# Shaping a Minibinder Against a Bacterial DUF559 Protein

A helical phenylalanine lies at the heart of the binding site on this target, a bacterial DUF559 domain-containing protein. Around it are an isoleucine, a leucine, tyrosines, acidic side chains and a loop histidine.

Target sequence: MKQIFNKTEYKTRRQTLRNNMTEPEKKLWQILRGKQMGVKFRRQHGIGHYIADFYCPELKIVIEVDGDSHKSAEAQTYDAIRTDFMASLGITTLRFTNDEVIHNIEGVHQQLTQYLPPLAPP

The starting minibinder has 94 residues and meets the site with its helices 1 and 3.

Starting sequence: ESRAERFLERFLAFFEDIFEFFVEEGREYDEKGKREKAERIKREFYERILEAYERIESSPGRSDEEAFAEFADEARRLLKEFLRRIRELFFGKQ

Backbone model:
């Protein structure tokens, strides 16, 4: 019983490829970087044990670029659970598929603009 | 191994990560009583999730997919309740 709750067992499976962005992530970063949308985004930002693809601290927005749009029921459930966790912290999650980013970056840009403040007070 | 069983295993791993996050954030408030209350909330969550799993897996007439879908819905509902309780404990009311 005690060994089932040993946190060493829970931590031994971690690996990461943090420095390599996928092609869709690179494309999305090109419109986010340098405060081009009026707010700062950070890449590969950790929130607890989860690493968000992009995060805006000012607005508490996470952007995730997910894989194919044909997700299993399991994958959709895990996405929903992660969204619920982020929402419990006051963080809004925006998800775009790889296909949306690659083939409709202007639509992605329009969607992102809807979450920005319309006018910043002086 | 059923889909619900595989889901439960991974779901509990997510849950432990979430619980650890709240406990680490709560250490900044330096209250030992909150840690004990958090552990009680965790035990109640485990009781409910395992009871739900047993009930759904023991019910005849469900396909593997139907049992998974029903259990996933229930697990998510229980997690939302846990998140509400644990957030209120460490950060106050919404």
């Amino acid at each position: 019983m005690k060994q089932i709750f040993n946190k060493t067992e829970y931590k031994t499976r971690r690996q990461t490829l943090r420095n390599n962005m996928t092609e869709p992530e690179k494309k999305l970063w090109q419109i986010l970087r340098g405060k081009q949308m009026g707010v700062k985004f950070r890449r590969q930002h950790g929130i607890g044990h989860y690493i968000a693809d992009f995060y805006c601290p000012e607005l508490k927005i996470v952007i995730e670029v997910d894989g194919d749009s044909h997700k299993s029921a399991e994958a959709q459930t895990y996405d929903a659970i992660r969204t619920d966790f982020m929402a419990s912290l006051g963080i809004t999650t925006l998800r775009f598929t790889n296909d949306e980013v690659i083939h409709n970056i202007e639509g992605v840009h329009q969607q992102l603009t809807q979450y920005l403040p319309p006018l910043a007070p002086p | 191994e059923s889909r619900a069983e595989r889901f439960l295993e991974r779901f509990l791993a997510f849950f432990e990560d979430i619980f650890e996050f709240f406990v680490e954030e709560g250490r900044e408030y330096d209250e030992k009583g909150k840690r004990e209350k958090a552990e009680r909330i965790k035990r109640e969550f485990y009781e409910r999730i395992l009871e739900a799993y047993e009930r759904i897996e023991s019910s005849p007439g469900r396909s593997d997919e139907e049992a998974f879908a029903e259990f996933a819905d229930e697990a998510r509902r229980l997690l939302k309740e846990f998140l509400r309780r644990i957030r209120e404990l460490f950060f106050g009311k919404q």

Each design below makes one or two substitutions in the best design so far. All structures are models, and the changes in binding are estimates that no experiment has tested.

## Design 1: D17→L

Binder D17, on helix 1, lies against the target's loop residue H49 and forms a hydrogen bond with it. Substituting leucine brings a large predicted loss, so D17 stays. The variant cannot be placed reliably on the target. Leucine is similar in shape but has no hydrogen-bonding group, which suggests that this position needs a polar side chain.

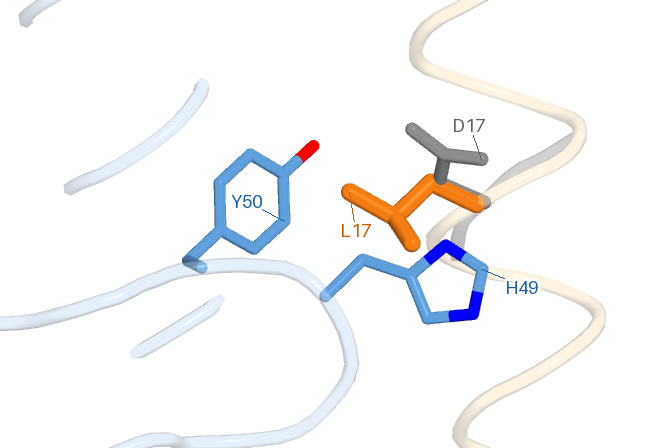
D17→L overlaid on the earlier pose, with the old side chain in gray, the new one in orange and target H49 and Y50 in blue. The close-ups each come from a single predicted structure, whose polar contacts are dashed; the text follows the consensus of the predictions, so the two can differ.

## Design 2: R10→K and F14→H

Binder R10 and F14 sit one turn apart on helix 1, both touching target Y78. With lysine and histidine in their places, predicted affinity increases, and this becomes the best design so far.

Both new residues keep the Y78 contact, and H14 adds a hydrogen bond to target Y50. The binder shifts, and its F7 leaves target I81. The hydrogen bond is a plausible cause, although this design cannot separate the two substitutions.

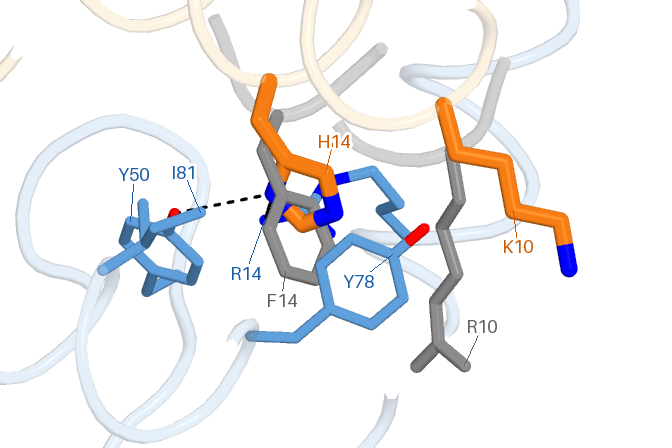
R10→K and F14→H beside target R14, Y50, Y78 and I81.

## Design 3: F21→E

Glutamate replaces binder F21, a helix 1 residue nestled against target G48, F85 and L89. The substitution is predicted to diminish binding sharply and is discarded. No dependable model of the complex emerges. A charged group probably fares poorly here because it must shed water against a nonpolar patch that offers no compensating partner.

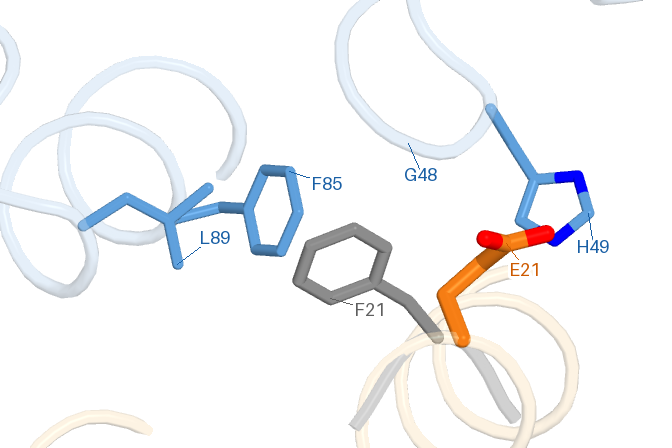
F21→E superimposed on the earlier pose, near target G48, H49, F85 and L89.

## Design 4: K10→F and A72→E

Binder K10, which rests on target Y78, becomes phenylalanine, while A72, which grazes target T77 from helix 3, becomes glutamate. The result is a large predicted loss, and neither is kept.

F10 touches target T77 and Y78, and E72 hydrogen-bonds to T77. However, the binder moves, separating its F7 from target Y78 and its F68 from target E74. The new contacts may come at the expense of better ones, with either substitution possibly responsible.

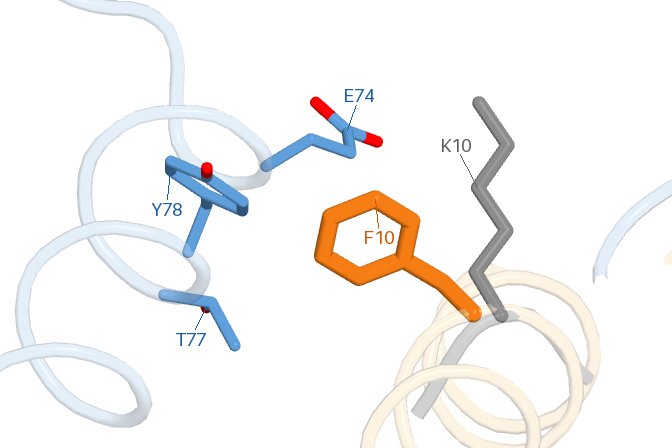
K10→F with target E74, T77 and Y78.

## Design 5: E16→W and E20→L

On binder helix 1, E16 has no stable target contact and E20 only brushes target H49. Changing them to tryptophan and leucine leaves predicted affinity about the same, so the glutamates remain.

In a shifted pose, W16 lies against target T8 and E9, L20 skims target T12, and binder L50 reaches target M1 and F5. These contacts near the target's N-terminus apparently bring no net benefit.

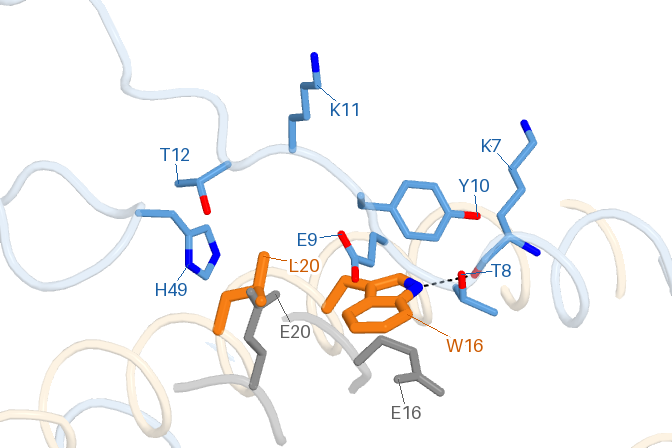
E16→W and E20→L alongside target K7 through T12 and H49.

## Design 6: A72→R and K80→D

On binder helix 3, arginine replaces A72, at the edge of target T77, and aspartate replaces K80, which leans on target D84. Predicted affinity decreases steeply, and the pair is dropped. The modeled placement is too uncertain to reveal contacts. Repulsion between D80 and target D84 is a reasonable guess, but this design alone cannot clear the bulky arginine.

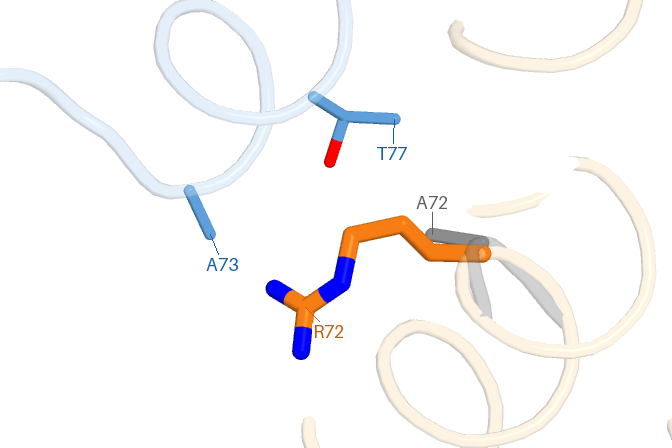
A72→R overlaid on the earlier pose, near target A73 and T77.

## Design 7: A72→R

Here binder A72, with its glancing contact to target T77, becomes arginine on its own. Predicted binding is essentially unchanged, and alanine is retained. R72 settles against T77 as the binder adjusts. Because arginine is tolerated, the loss in design 6 probably comes from K80→D, alone or in combination with it.

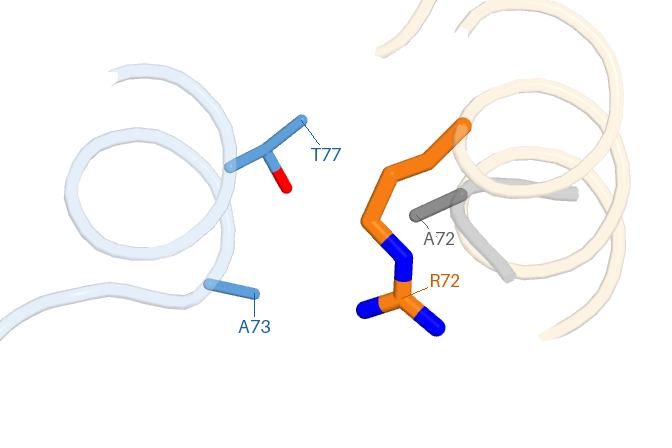
A72→R next to target A73 and T77.

## Design 8: K10→A and F68→I

Two binder side chains shrink: K10, on target Y78, to alanine, and helix 3 residue F68, on target A73 and E74, to isoleucine. There is no clear predicted gain or loss, and neither is carried forward.

A10 still touches Y78, while I68 keeps only E74. The pose changes so that binder F7, H14 and A72 meet target E74, I81 and T77, respectively, perhaps making up for the trimmed side chains.

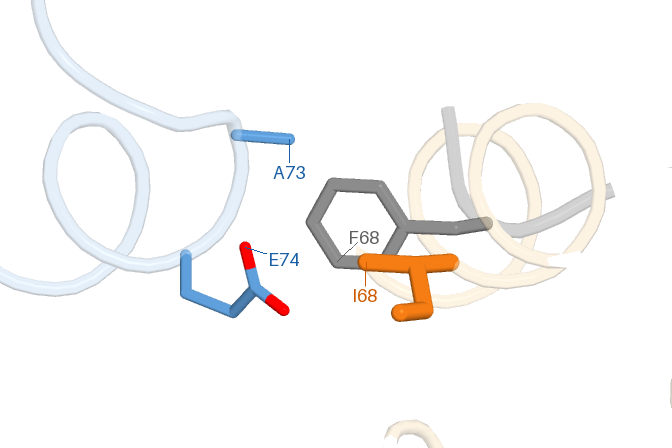
F68→I beside target A73 and E74.

## Design 9: R76→D

Binder R76 extends from helix 3 across target A80 and forms a salt bridge with target D84. Aspartate at this position is predicted to diminish binding greatly, so arginine stays. The variant has no trustworthy bound pose. The likely explanation is that reversing the charge turns attraction to D84 into repulsion, while the shorter chain covers less of A80.

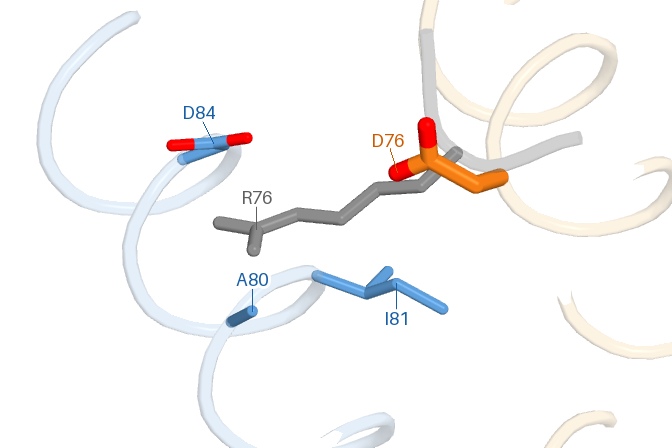
R76→D with target A80, I81 and D84.

## Design 10: L12→K and L83→E

Lysine replaces binder L12, a helix 1 residue with no lasting target contact, and glutamate replaces L83, which presses on target D84 and S88 from helix 3. A large predicted loss follows, and both leucines are kept.

E83 only grazes target F85 and S88. The displaced binder gains contacts elsewhere, but its F22 leaves target L89 and its R87 loses a hydrogen bond to the S88 backbone. Placing an acid near D84 is a likely cause, though K12 could also disturb the binder's fold.

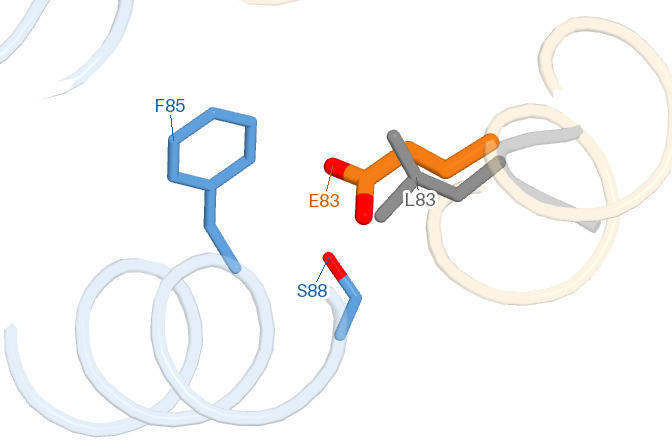
L83→E near target F85 and S88, with the old binder superimposed on the new pose.

## Design 11: H14→F

Binder H14, which hydrogen-bonds to target Y50 and touches target Y78, reverts to phenylalanine while K10 remains. Predicted affinity decreases, so histidine is retained.

In an altered pose, F14 contacts target Y50, I81 and R82 but cannot form the hydrogen bond. This reversal isolates position 14 and supports the idea that its polar group contributes to the predicted gain in design 2.

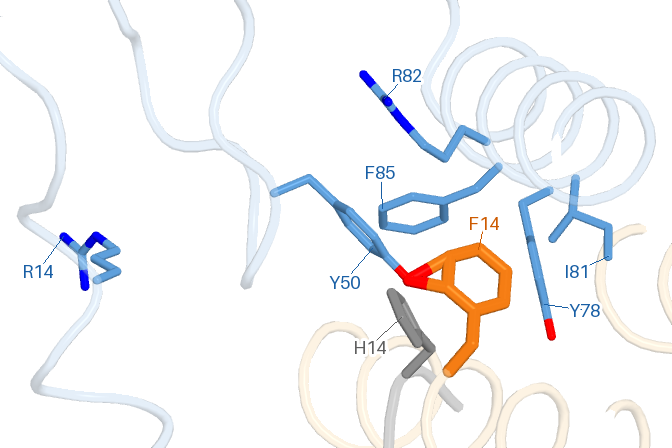
H14→F among target R14, Y50, Y78, I81, R82 and F85.

## Design 12: H14→Q and E16→M

Binder H14, the partner of target Y50 and Y78, now becomes glutamine, and E16, which lacks a regular partner, becomes methionine. Predicted affinity holds roughly level, and neither substitution is adopted.

The binder shifts, and Q14 keeps the hydrogen bond to Y50 without the Y78 contact, while M16 finds no partner. Hydrogen bonding thus seems to matter more than an aromatic ring at position 14.

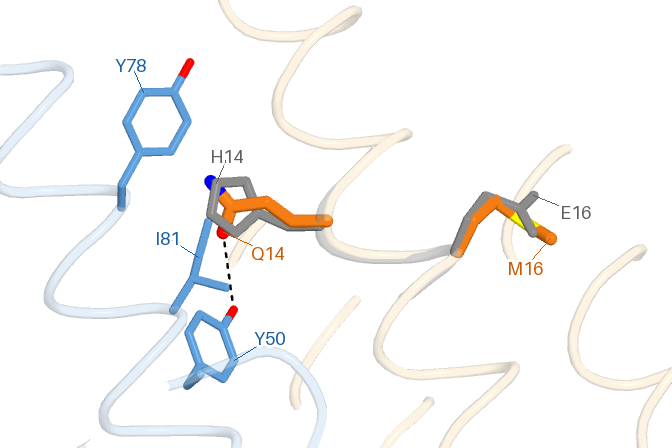
H14→Q and E16→M with target Y50, Y78 and I81, the old binder overlaid on the new pose.

## Design 13: D17→Q

In the best design so far, binder D17 touches target H49 without the hydrogen bond it has in the starting model. Glutamine here is predicted to boost binding, and the substitution is carried forward.

Q17 still lies against H49, which now also hydrogen-bonds to binder H14 and touches binder I18. Unlike leucine, glutamine removes the charge while staying polar, and it may help its neighbors close around the target's loop.

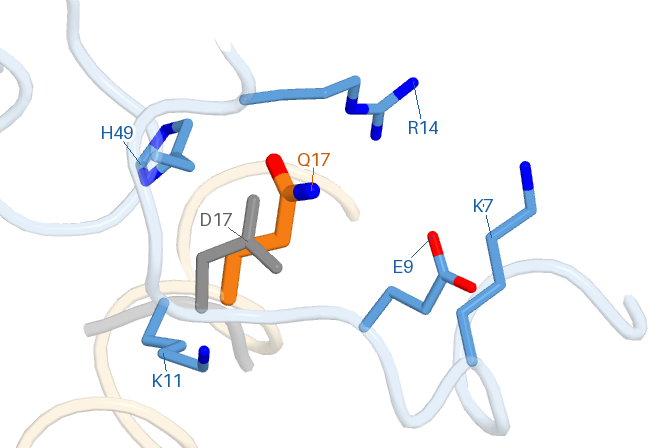
D17→Q with target K7, E9, K11, R14 and H49.

## Design 14: F11→V and Y46→R

Valine replaces binder F11, which covers target I81 from helix 1, and arginine replaces Y46, a helix 2 residue with no consistent target contact. Predicted affinity decreases sharply, and both are rejected.

Neither new residue engages the target. The shifted binder gains hydrogen bonds to target H49 and Y50, but its I18 leaves H49 and its F22 leaves target F85. Valine is probably too short to reach I81, although R46 might also unsettle the helical bundle.

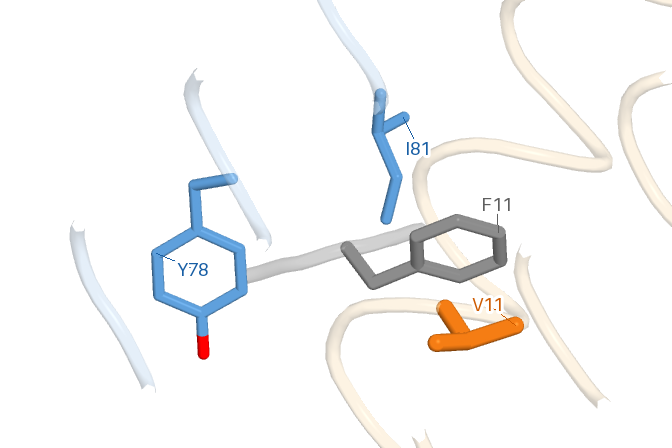
F11→V beside target Y78 and I81.

## Design 15: K10→F and E16→M

Binder K10, against target Y78, becomes phenylalanine, this time with methionine replacing the unengaged E16. The combination gives a predicted loss and is set aside.

F10 touches Y78 and M16 remains free. As the pose changes, binder H14 trades its packing against Y78 for target Y50, and binder I18 loses target H49. Both designs containing F10 fare worse, hinting that a bulky ring here displaces its neighbors, though neither tests it alone.

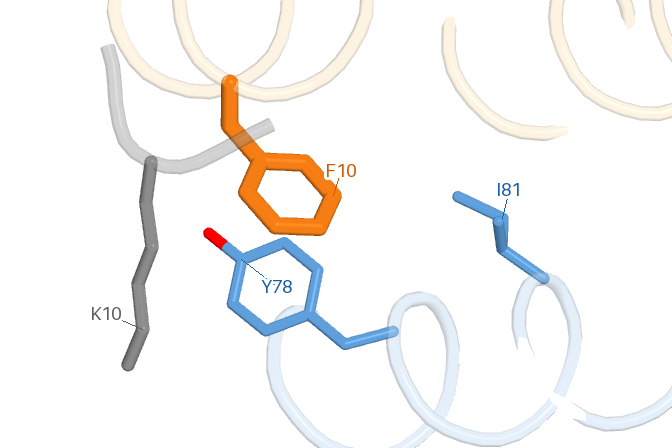
K10→F next to target Y78 and I81.

## Design 16: I18→H and A72→R

Binder I18, on helix 1, spans target H49 and F85, while A72 just reaches target T77. Substituting histidine and arginine is predicted to diminish binding, and the best design so far stands.

H18 touches target F85 and Y50, both it and binder H14 hydrogen-bond to Y50, and R72 rests on T77. In the shifted pose, however, H14 loses its bond to H49, binder F22 leaves F85, and binder L83 leaves target D84. Since A72→R is neutral in design 7, suspicion falls on H18.

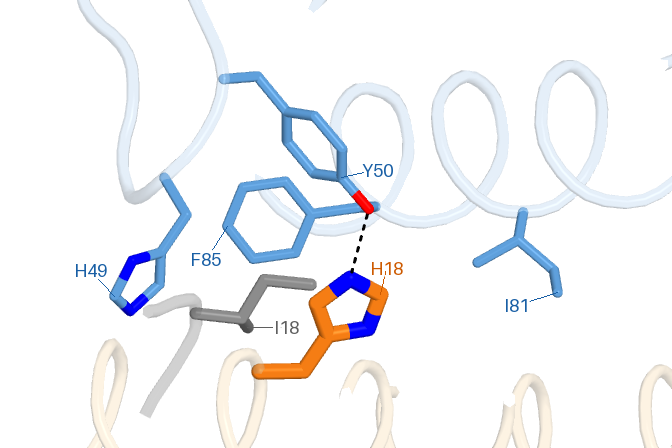
I18→H among target H49, Y50, I81 and F85.

## Design 17: I18→H

Histidine alone now replaces binder I18, between target H49 and F85. Predicted affinity again decreases, so isoleucine stays.

H18 contacts target Y50 and F85 and hydrogen-bonds to Y50. Even without a shift in pose, binder H14 loses its bond to H49 and binder L83 parts from target D84. The new hydrogen bond apparently does not repay the interactions it displaces.

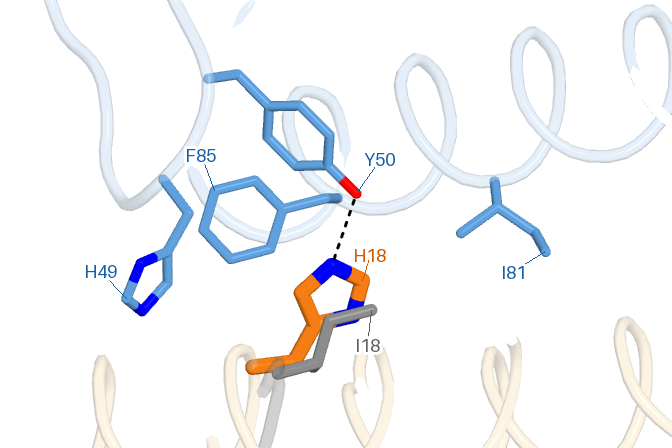
The single substitution I18→H with target H49, Y50, I81 and F85.

## The final design

Design 13 is the best overall. It carries R10→K, F14→H and D17→Q, with a confidently modeled interface and a large predicted gain over the start.

Final sequence: ESRAERFLEKFLAHFEQIFEFFVEEGREYDEKGKREKAERIKREFYERILEAYERIESSPGRSDEEAFAEFADEARRLLKEFLRRIRELFFGKQ

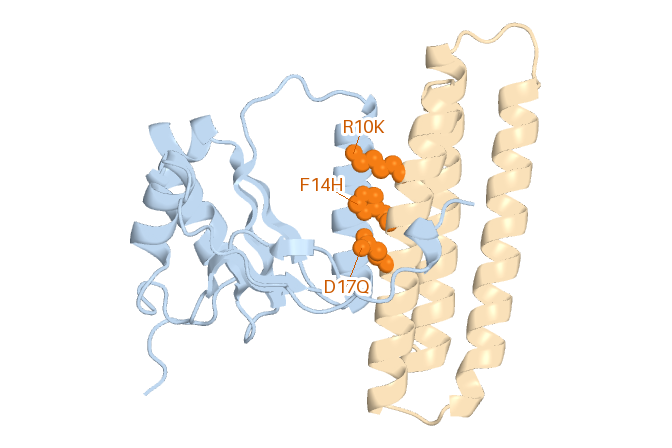
The final complex, with the target in pale blue, the binder in pale orange and side chains that differ from the start as orange spheres.

## What this target wants from a binder

The predictions favor hydrophobic cover for target I81, F85 and L89. Single substitutions support binder F21 and I18, while the evidence for F11 and nearby L83 comes from paired changes. Binder F7, F22 and L79 also line the target helix, and R3 forms a salt bridge with target E74, but these positions are never varied.

Near target H49 and Y50, the models prefer neutral polar side chains: histidine or perhaps glutamine at binder position 14, and glutamine at 17. Opposite target D84 they favor positive charge, from binder R76 and probably K80. Binder positions 16, 20 and 68 appear more permissive, and 72 accepts alanine or arginine.

The predictions argue against acids at binder positions 21 and 76, and probably at 80 and 83. They also disfavor phenylalanine at 14 and possibly 10, leucine at 17, and histidine at 18. Overall, they favor added polar contacts where the existing hydrophobic packing is largely preserved.